# Mutational analysis of a minibinder against a Bacteroidota protein

The target is an N-acetyltransferase domain-containing protein from Bacteroidota.

Target sequence: MPESNYERMMRLVEEVFAVKNDPSQLDVDQEVLERLKKLHHASVSEYDAGNGPVAWLLVIPTTQDLMLKFLEKEITENELFDLTPADVEFDALYLCSAIVLEEYRQKGFIKQLALTAIDEIRKEHPLKSLFTWPFTREGDLASEAIARVVSLPLYKR

Starting minibinder sequence: MSERERKKRRLREVEAEMRHTLLLAWLVAERGRKGAAEKFEAYRRRFYELNAEWRELMRELAEM

A model of the two together, with the target as the first chain:
Amino acid sequence: MPESNYERMMRLVEEVFAVKNDPSQLDVDQEVLERLKKLHHASVSEYDAGNGPVAWLLVIPTTQDLMLKFLEKEITENELFDLTPADVEFDALYLCSAIVLEEYRQKGFIKQLALTAIDEIRKEHPLKSLFTWPFTREGDLASEAIARVVSLPLYKR
Amino acid sequence: MSERERKKRRLREVEAEMRHTLLLAWLVAERGRKGAAEKFEAYRRRFYELNAEWRELMRELAEM
């Protein structure tokens, strides 16, 4: 039986883990993931090509005040998440993480996931800006492309 | 409910848990702090357990 996209994605995730050694970022577990989905169902987005996920996008709806504190390096990414209240109107969106299988890269999947997520969140929340902390050229370029399409200011840490 | 429909229902359940476990594995790998290696290995082990069941179900359904 040929390799599924579940298996391909797990191997890509193992490669991500093998190179990662920075302890400074958001600590994710089951509770954190459930809380992310409670902020908005579109905080986690997936594209599945029929035999497993090929792309994921994680965004964090939050407030302008917390965005500004994050951009000014007054709070960490973990504090940004922890301090985000559960039942307020969100007016800033953090473009947090994305992963795409190599075969599906440069085909606009992350951009499309982000545009769909932004549309869903804007139904309930008056988003005024996007912000990101780019660690890769691909993420940096993708965030700029997203901001252009939705016509929101983009800020970077 | 037929045996085929029971297996298809279980397949959907396994796929949902595989996606969830794999998503957690990715986020721990991408974002993890101290203890991330232990969490990652637990999610990795769980994924491969589920994937073995997924492969078995796929094989069984293909034979029906």
């Amino acid at each position: 039986m040929p390799e599924s996209n579940y298996e391909r994605m797990m191997r890509l995730v193992e490669e991500v883990f093998a190179v990662k050694n920075d302890p400074s970022q958001l600590d994710v577990d089951q509770e954190v993931l459930e809380r992310l989905k409670k902020l908005h169902h579109a905080s986690v987005s997936e594209y599945d090509a029929g035999n497993g996920p090929v792309a994921w996008l994680l965004v964090i709806p939050t407030t302008q005040d917390l965005m500004l504190k994050f951009l000014e390096k007054e709070i960490t990414e973990n504090e940004l998440f922890d301090l985000t209240p559960a039942d307020v109107e969100f007016d800033a969106l953090y473009l947090c993480s994305a992963i795409v299988l190599e075969e599906y890269r440069q085909k606009g999947f992350i951009k499309q996931l982000a545009l769909t997520a932004i549309d869903e969140i804007r139904k309930e929340h008056p988003l005024k800006s996007l912000f990101t902390w780019p660690f890769t050229r691909e993420g940096d370029l993708a965030s700029e492309a997203i901001a252009r399409v939705v016509s929101l200011p983009l800020y970077k840490r | 409910m037929s045996e085929r429909e029971r297996k298809k229902r279980r397949l959907r359940e396994v796929e949902a848990e595989m996606r969830h476990t794999l998503l957690l594995a990715w986020l721990v790998a991408e974002r993890g702090r101290k203890g991330a290696a232990e969490k990652f290995e637990a999610y990795r082990r769980r994924f491969y357990e589920l994937n073995a069941e997924w492969r078995e179900l796929m094989r069984e359904l293909a034979e029906m």

All structures and binding effects described here are computed, and none was measured experimentally.

## 1. A36P

Predicted affinity rises sharply with A36P, which is carried forward. Binder A36, at the start of helix 2, only grazes target F17, and proline makes no lasting contact. Its rigid ring may instead help orient the helices: binder W26 gains contact with target L58, and binder V28 and K39 both reach target V28.

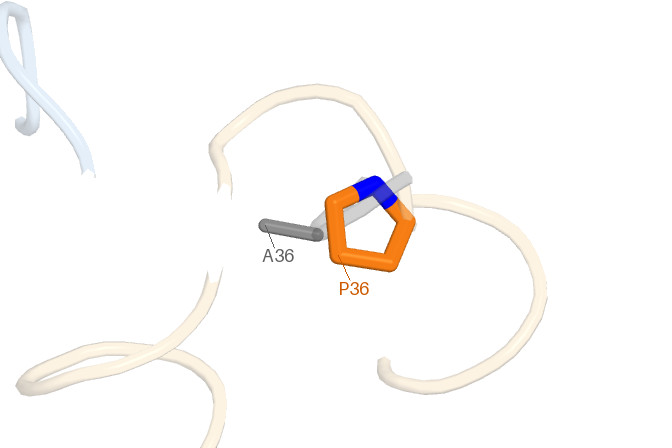
A36P, with the old side chain gray and the new one orange; target residues, otherwise blue, are too distant to appear. These views use one predicted model apiece and draw its polar contacts as dashes; the discussion ignores those that don't recur across predictions.

## 2. H20E+E30D

H20E+E30D is predicted to bind better and becomes the best design so far. Both helix 1 positions keep their hydrogen bonds, residue 20 to target Q30 and residue 30 to target S97. Binder A37 newly rests against target F17. The shorter aspartate may allow a closer fit, but the two mutations' effects cannot be separated.

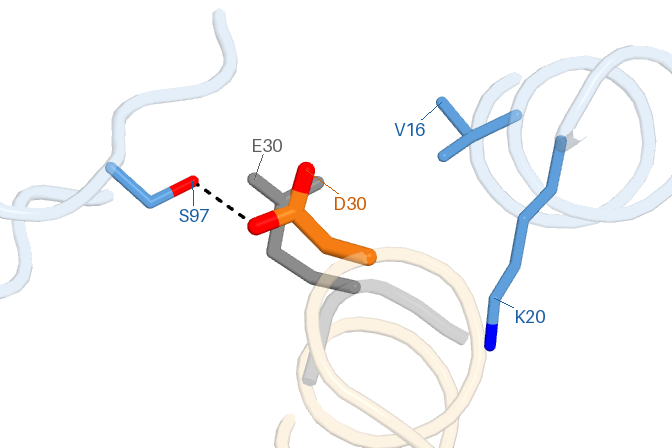
E30D beside target V16, K20 and S97.

## 3. L24F

With L24F, predicted affinity falls, so leucine stays. Either side chain at this helix 1 position lies against target D29, Q30 and L33. The unchanged contacts do not explain the loss, although a flat ring may fit this surface less comfortably than leucine.

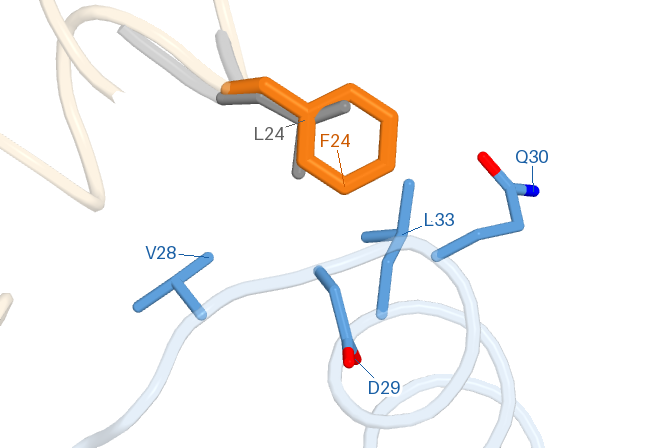
L24F with target V28, D29, Q30 and L33.

## 4. A25L+W54F

A25L+W54F leaves predicted affinity about the same and is not kept. Leucine in helix 1 touches target M10, as alanine already does. In helix 2, W54 covers target S4 and Y6, whereas phenylalanine only brushes Y6. Binder E15 gains a hydrogen bond to that tyrosine, so gains and losses may cancel.

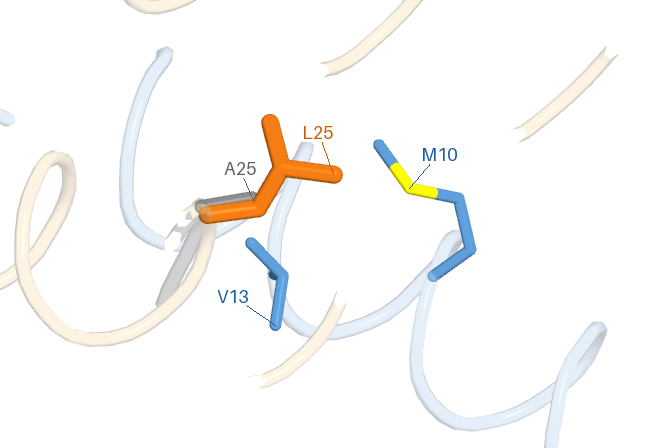
A25L near target M10 and V13.

## 5. E15V+D30N

The candidate E15V+D30N is predicted to bind much worse and is discarded. In helix 1, the short valine loses most of glutamate's contact with target Y6. Asparagine preserves the hydrogen bond to target S97 but removes a negative charge near target K20. Either change could be responsible. Neighbouring binder R31 also loses its backbone hydrogen bond to target L26 and its contact with target C96.

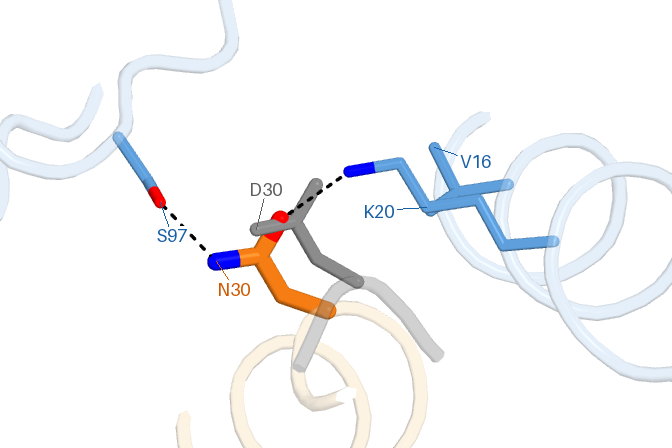
D30N alongside target V16, K20 and S97.

## 6. A37G+R55I

Predicted affinity falls for A37G+R55I, and neither mutation is retained. Binder R55 hydrogen-bonds to the backbone of target M1 and forms a salt bridge with target E7; an isoleucine side chain can do neither. Glycine gives up most of A37's contact with target F17 and tends to loosen helices. Helix 2 thus plausibly loses support at two separate points.

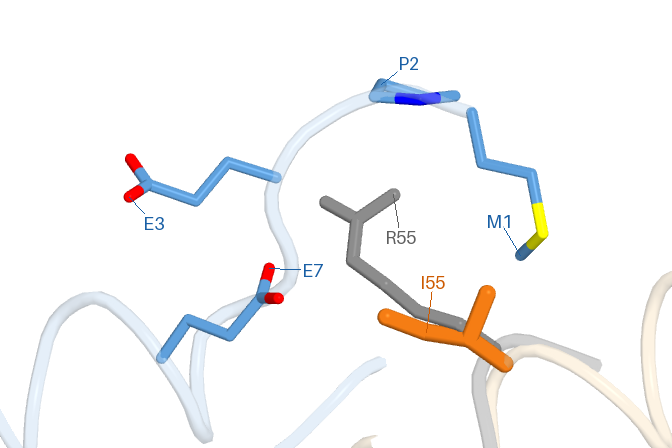
R55I with target M1, P2, E3 and E7.

## 7. Y48F

Y48F is predicted to bind about as well as the best design so far, which stays unchanged. Binder Y48, in helix 2, touches target M10 and hydrogen-bonds to target E14. Without the hydroxyl, only the M10 contact remains. The bond appears to add little, perhaps because water can satisfy the glutamate equally well.

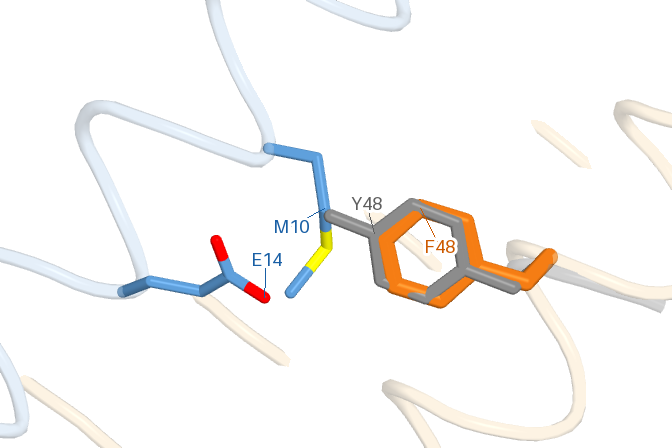
Y48F next to target M10 and E14.

## 8. R19K+G32E

With R19K+G32E, predicted affinity falls steeply, and the pair is dropped. Lysine in helix 1 preserves R19's salt bridge to target E46 and adds one to target D48. In the binder loop, G32 makes backbone hydrogen bonds to target K20 and S24, which glutamate loses. The loop may need a backbone shape accessible mainly to glycine, although this candidate does not isolate that effect.

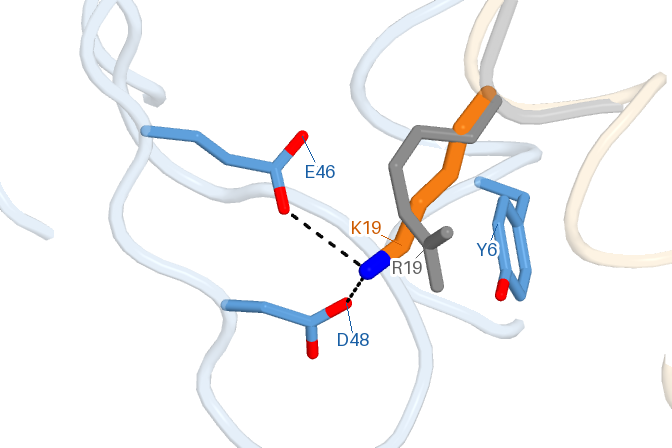
R19K among target Y6, E46 and D48.

## 9. A29Y+D30Y

A29Y+D30Y is predicted to bind far worse and is set aside. Binder A29 sits against target F17, whereas its replacement contacts target K20. Tyrosine at position 30 loses the hydrogen bond to target S97 and finds no stable partner. Two bulky rings probably crowd the end of helix 1, where binder V28 and R31 also lose contacts.

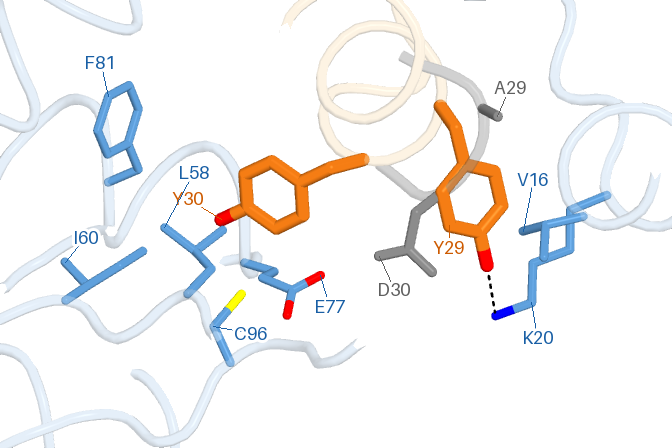
A29Y+D30Y with target residues including V16, K20, E77 and C96.

## 10. K34Q+F47I

Predicted affinity falls with K34Q+F47I, so both original residues remain. Loop position 34 only skims the target as either lysine or glutamine. In helix 2, F47 spans target Y6 and M10, while isoleucine reaches only M10. Binder F40 and R44 also lose contact with that methionine, making poorer hydrophobic packing the likelier explanation.

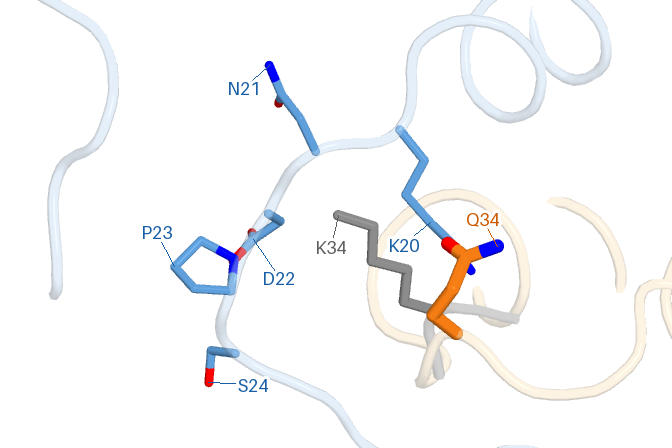
K34Q beside the target segment from K20 to S24.

## 11. Y48K

Predicted affinity is essentially unchanged by Y48K, which is not adopted. Lysine holds neither of tyrosine's contacts, with target M10 or E14, despite having a charge opposite to the glutamate's. Together with Y48F, this suggests that binder position 48 contributes little even though it lies at the interface.

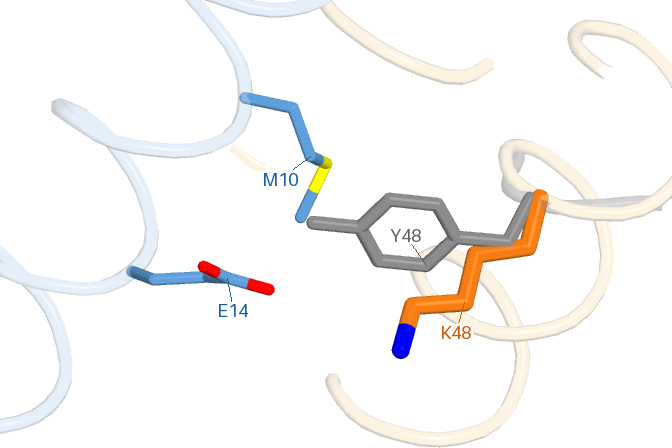
Y48K near target M10 and E14.

## 12. G32W

The G32W candidate is predicted to bind much worse, and glycine is retained. Tryptophan contacts target L58, I60, E77, F81 and C96, but the loop's backbone hydrogen bonds from this position to target K20 and S24 disappear. Those bonds are also lost in the candidate containing G32E, suggesting that loop geometry matters more here than added side-chain packing.

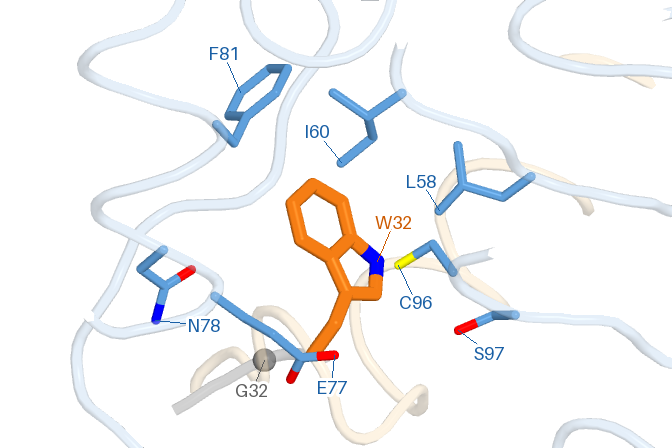
G32W, with the old binder overlaid on the new pose, among target residues including L58, I60, E77, F81 and C96.

## 13. R31H

R31H produces no clear change in predicted affinity and is not carried forward. At the end of helix 1, arginine forms a salt bridge with target E77, bonds to the backbone of target L26 and touches target C96. Histidine instead hydrogen-bonds to target S24, E77 and S97, which may compensate. Loss of the L26 and C96 contacts therefore need not explain the earlier declines.

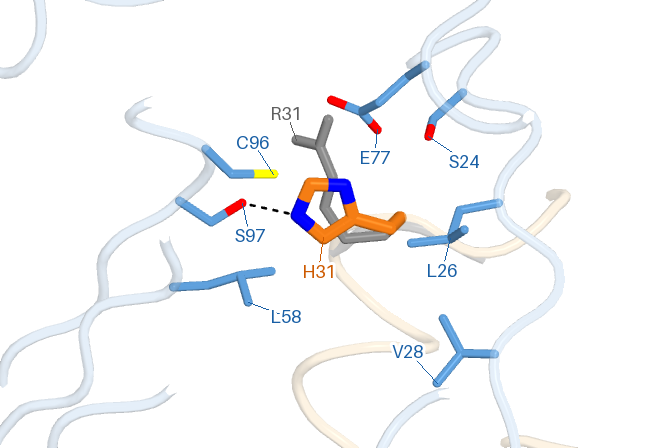
R31H with target residues including S24, L26, E77 and S97.

## 14. R31K+F40Y

For R31K+F40Y, predicted affinity holds roughly level, and the best design so far stands. Lysine reproduces arginine's contacts and adds a salt bridge to target D22. Tyrosine in helix 2 keeps F40's contacts with target M10 and F17 but loses those with V13 and E14. Conserving the charge and the aromatic ring may suffice, or opposing effects may balance.

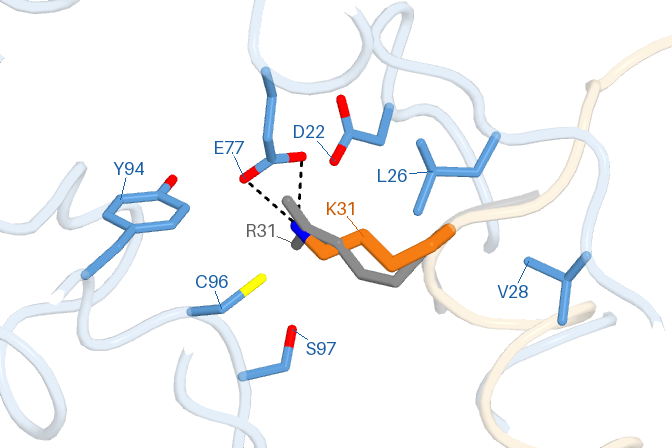
R31K with target residues including D22, L26, E77 and C96.

## 15. R33G+G35N

Predicted affinity rises with R33G+G35N, and both loop mutations are kept. Glycine retains R33's backbone hydrogen bond to target S24, while position 35 has no persistent contact before or after. Nearby, binder D30 and K34 gain backbone hydrogen bonds to target K20 and D27, respectively, as binder G32 loses its bond to K20. The benefit may come from a rearranged loop, though neither mutation can be credited alone.

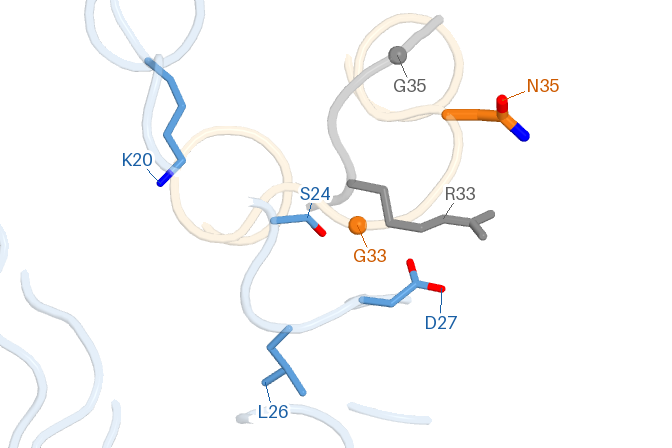
R33G+G35N beside target K20, S24, L26 and D27.

## 16. W26F+F40A

W26F+F40A is predicted to bind worse and is rejected. Phenylalanine in helix 1 still meets target S97, A98 and I99 but lacks tryptophan's reach to V13 and W56. Alanine in helix 2 forfeits all of F40's packing against target M10, V13, E14 and F17. Both mutations reduce coverage of a largely hydrophobic surface, which probably accounts for the decline.

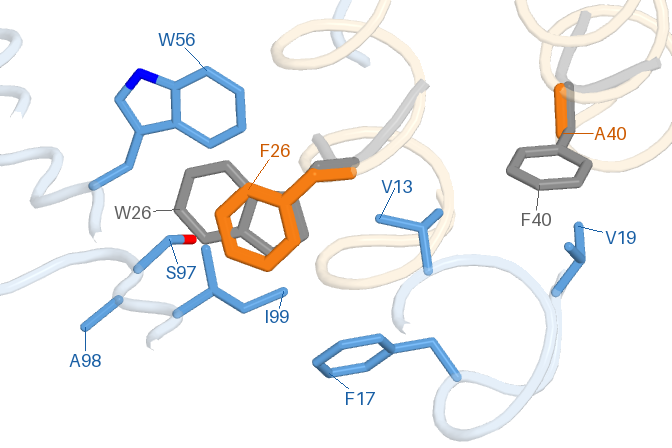
W26F+F40A with target residues including V13, F17, W56 and I99.

## The final design and what the predictions favor

The best design overall is candidate 15, which carries H20E+E30D+R33G+G35N+A36P and is predicted to bind much better than the starting minibinder.

Final sequence: MSERERKKRRLREVEAEMRETLLLAWLVADRGGKNPAEKFEAYRRRFYELNAEWRELMRELAEM

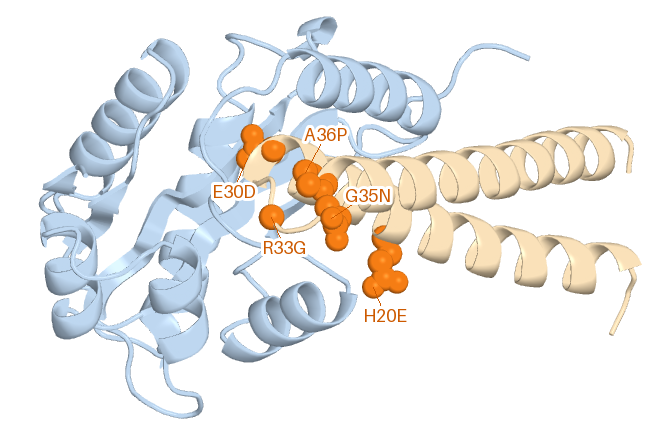
The final complex, with the target pale blue, the binder pale orange and side chains that differ from the start as orange spheres.

The predictions favor a hydrophobic binder face over target Y6, M10, V13, F17, L33 and W56. This means leucine over phenylalanine at binder position 24 and, judging from paired mutations, aromatic residues at 26, 40 and 47. Binder L22 and L23 also belong to this face but are untested. Around it, the favored designs keep positive binder residues at 19 and 55, facing target E46 and E7, and a hydrogen-bond donor at 31 for target E77. Binder position 48 is tolerant.

In and around the binder loop, the predictions favor proline at 36 and glycine at 32, with support from paired mutations for alanine at 29, aspartate at 30, glycine at 33 and asparagine at 35. They argue against bulky residues at 29, 30 and 32, against shrinking W26 and F40 together, and against trading the loop's backbone hydrogen bonds for extra side-chain contact.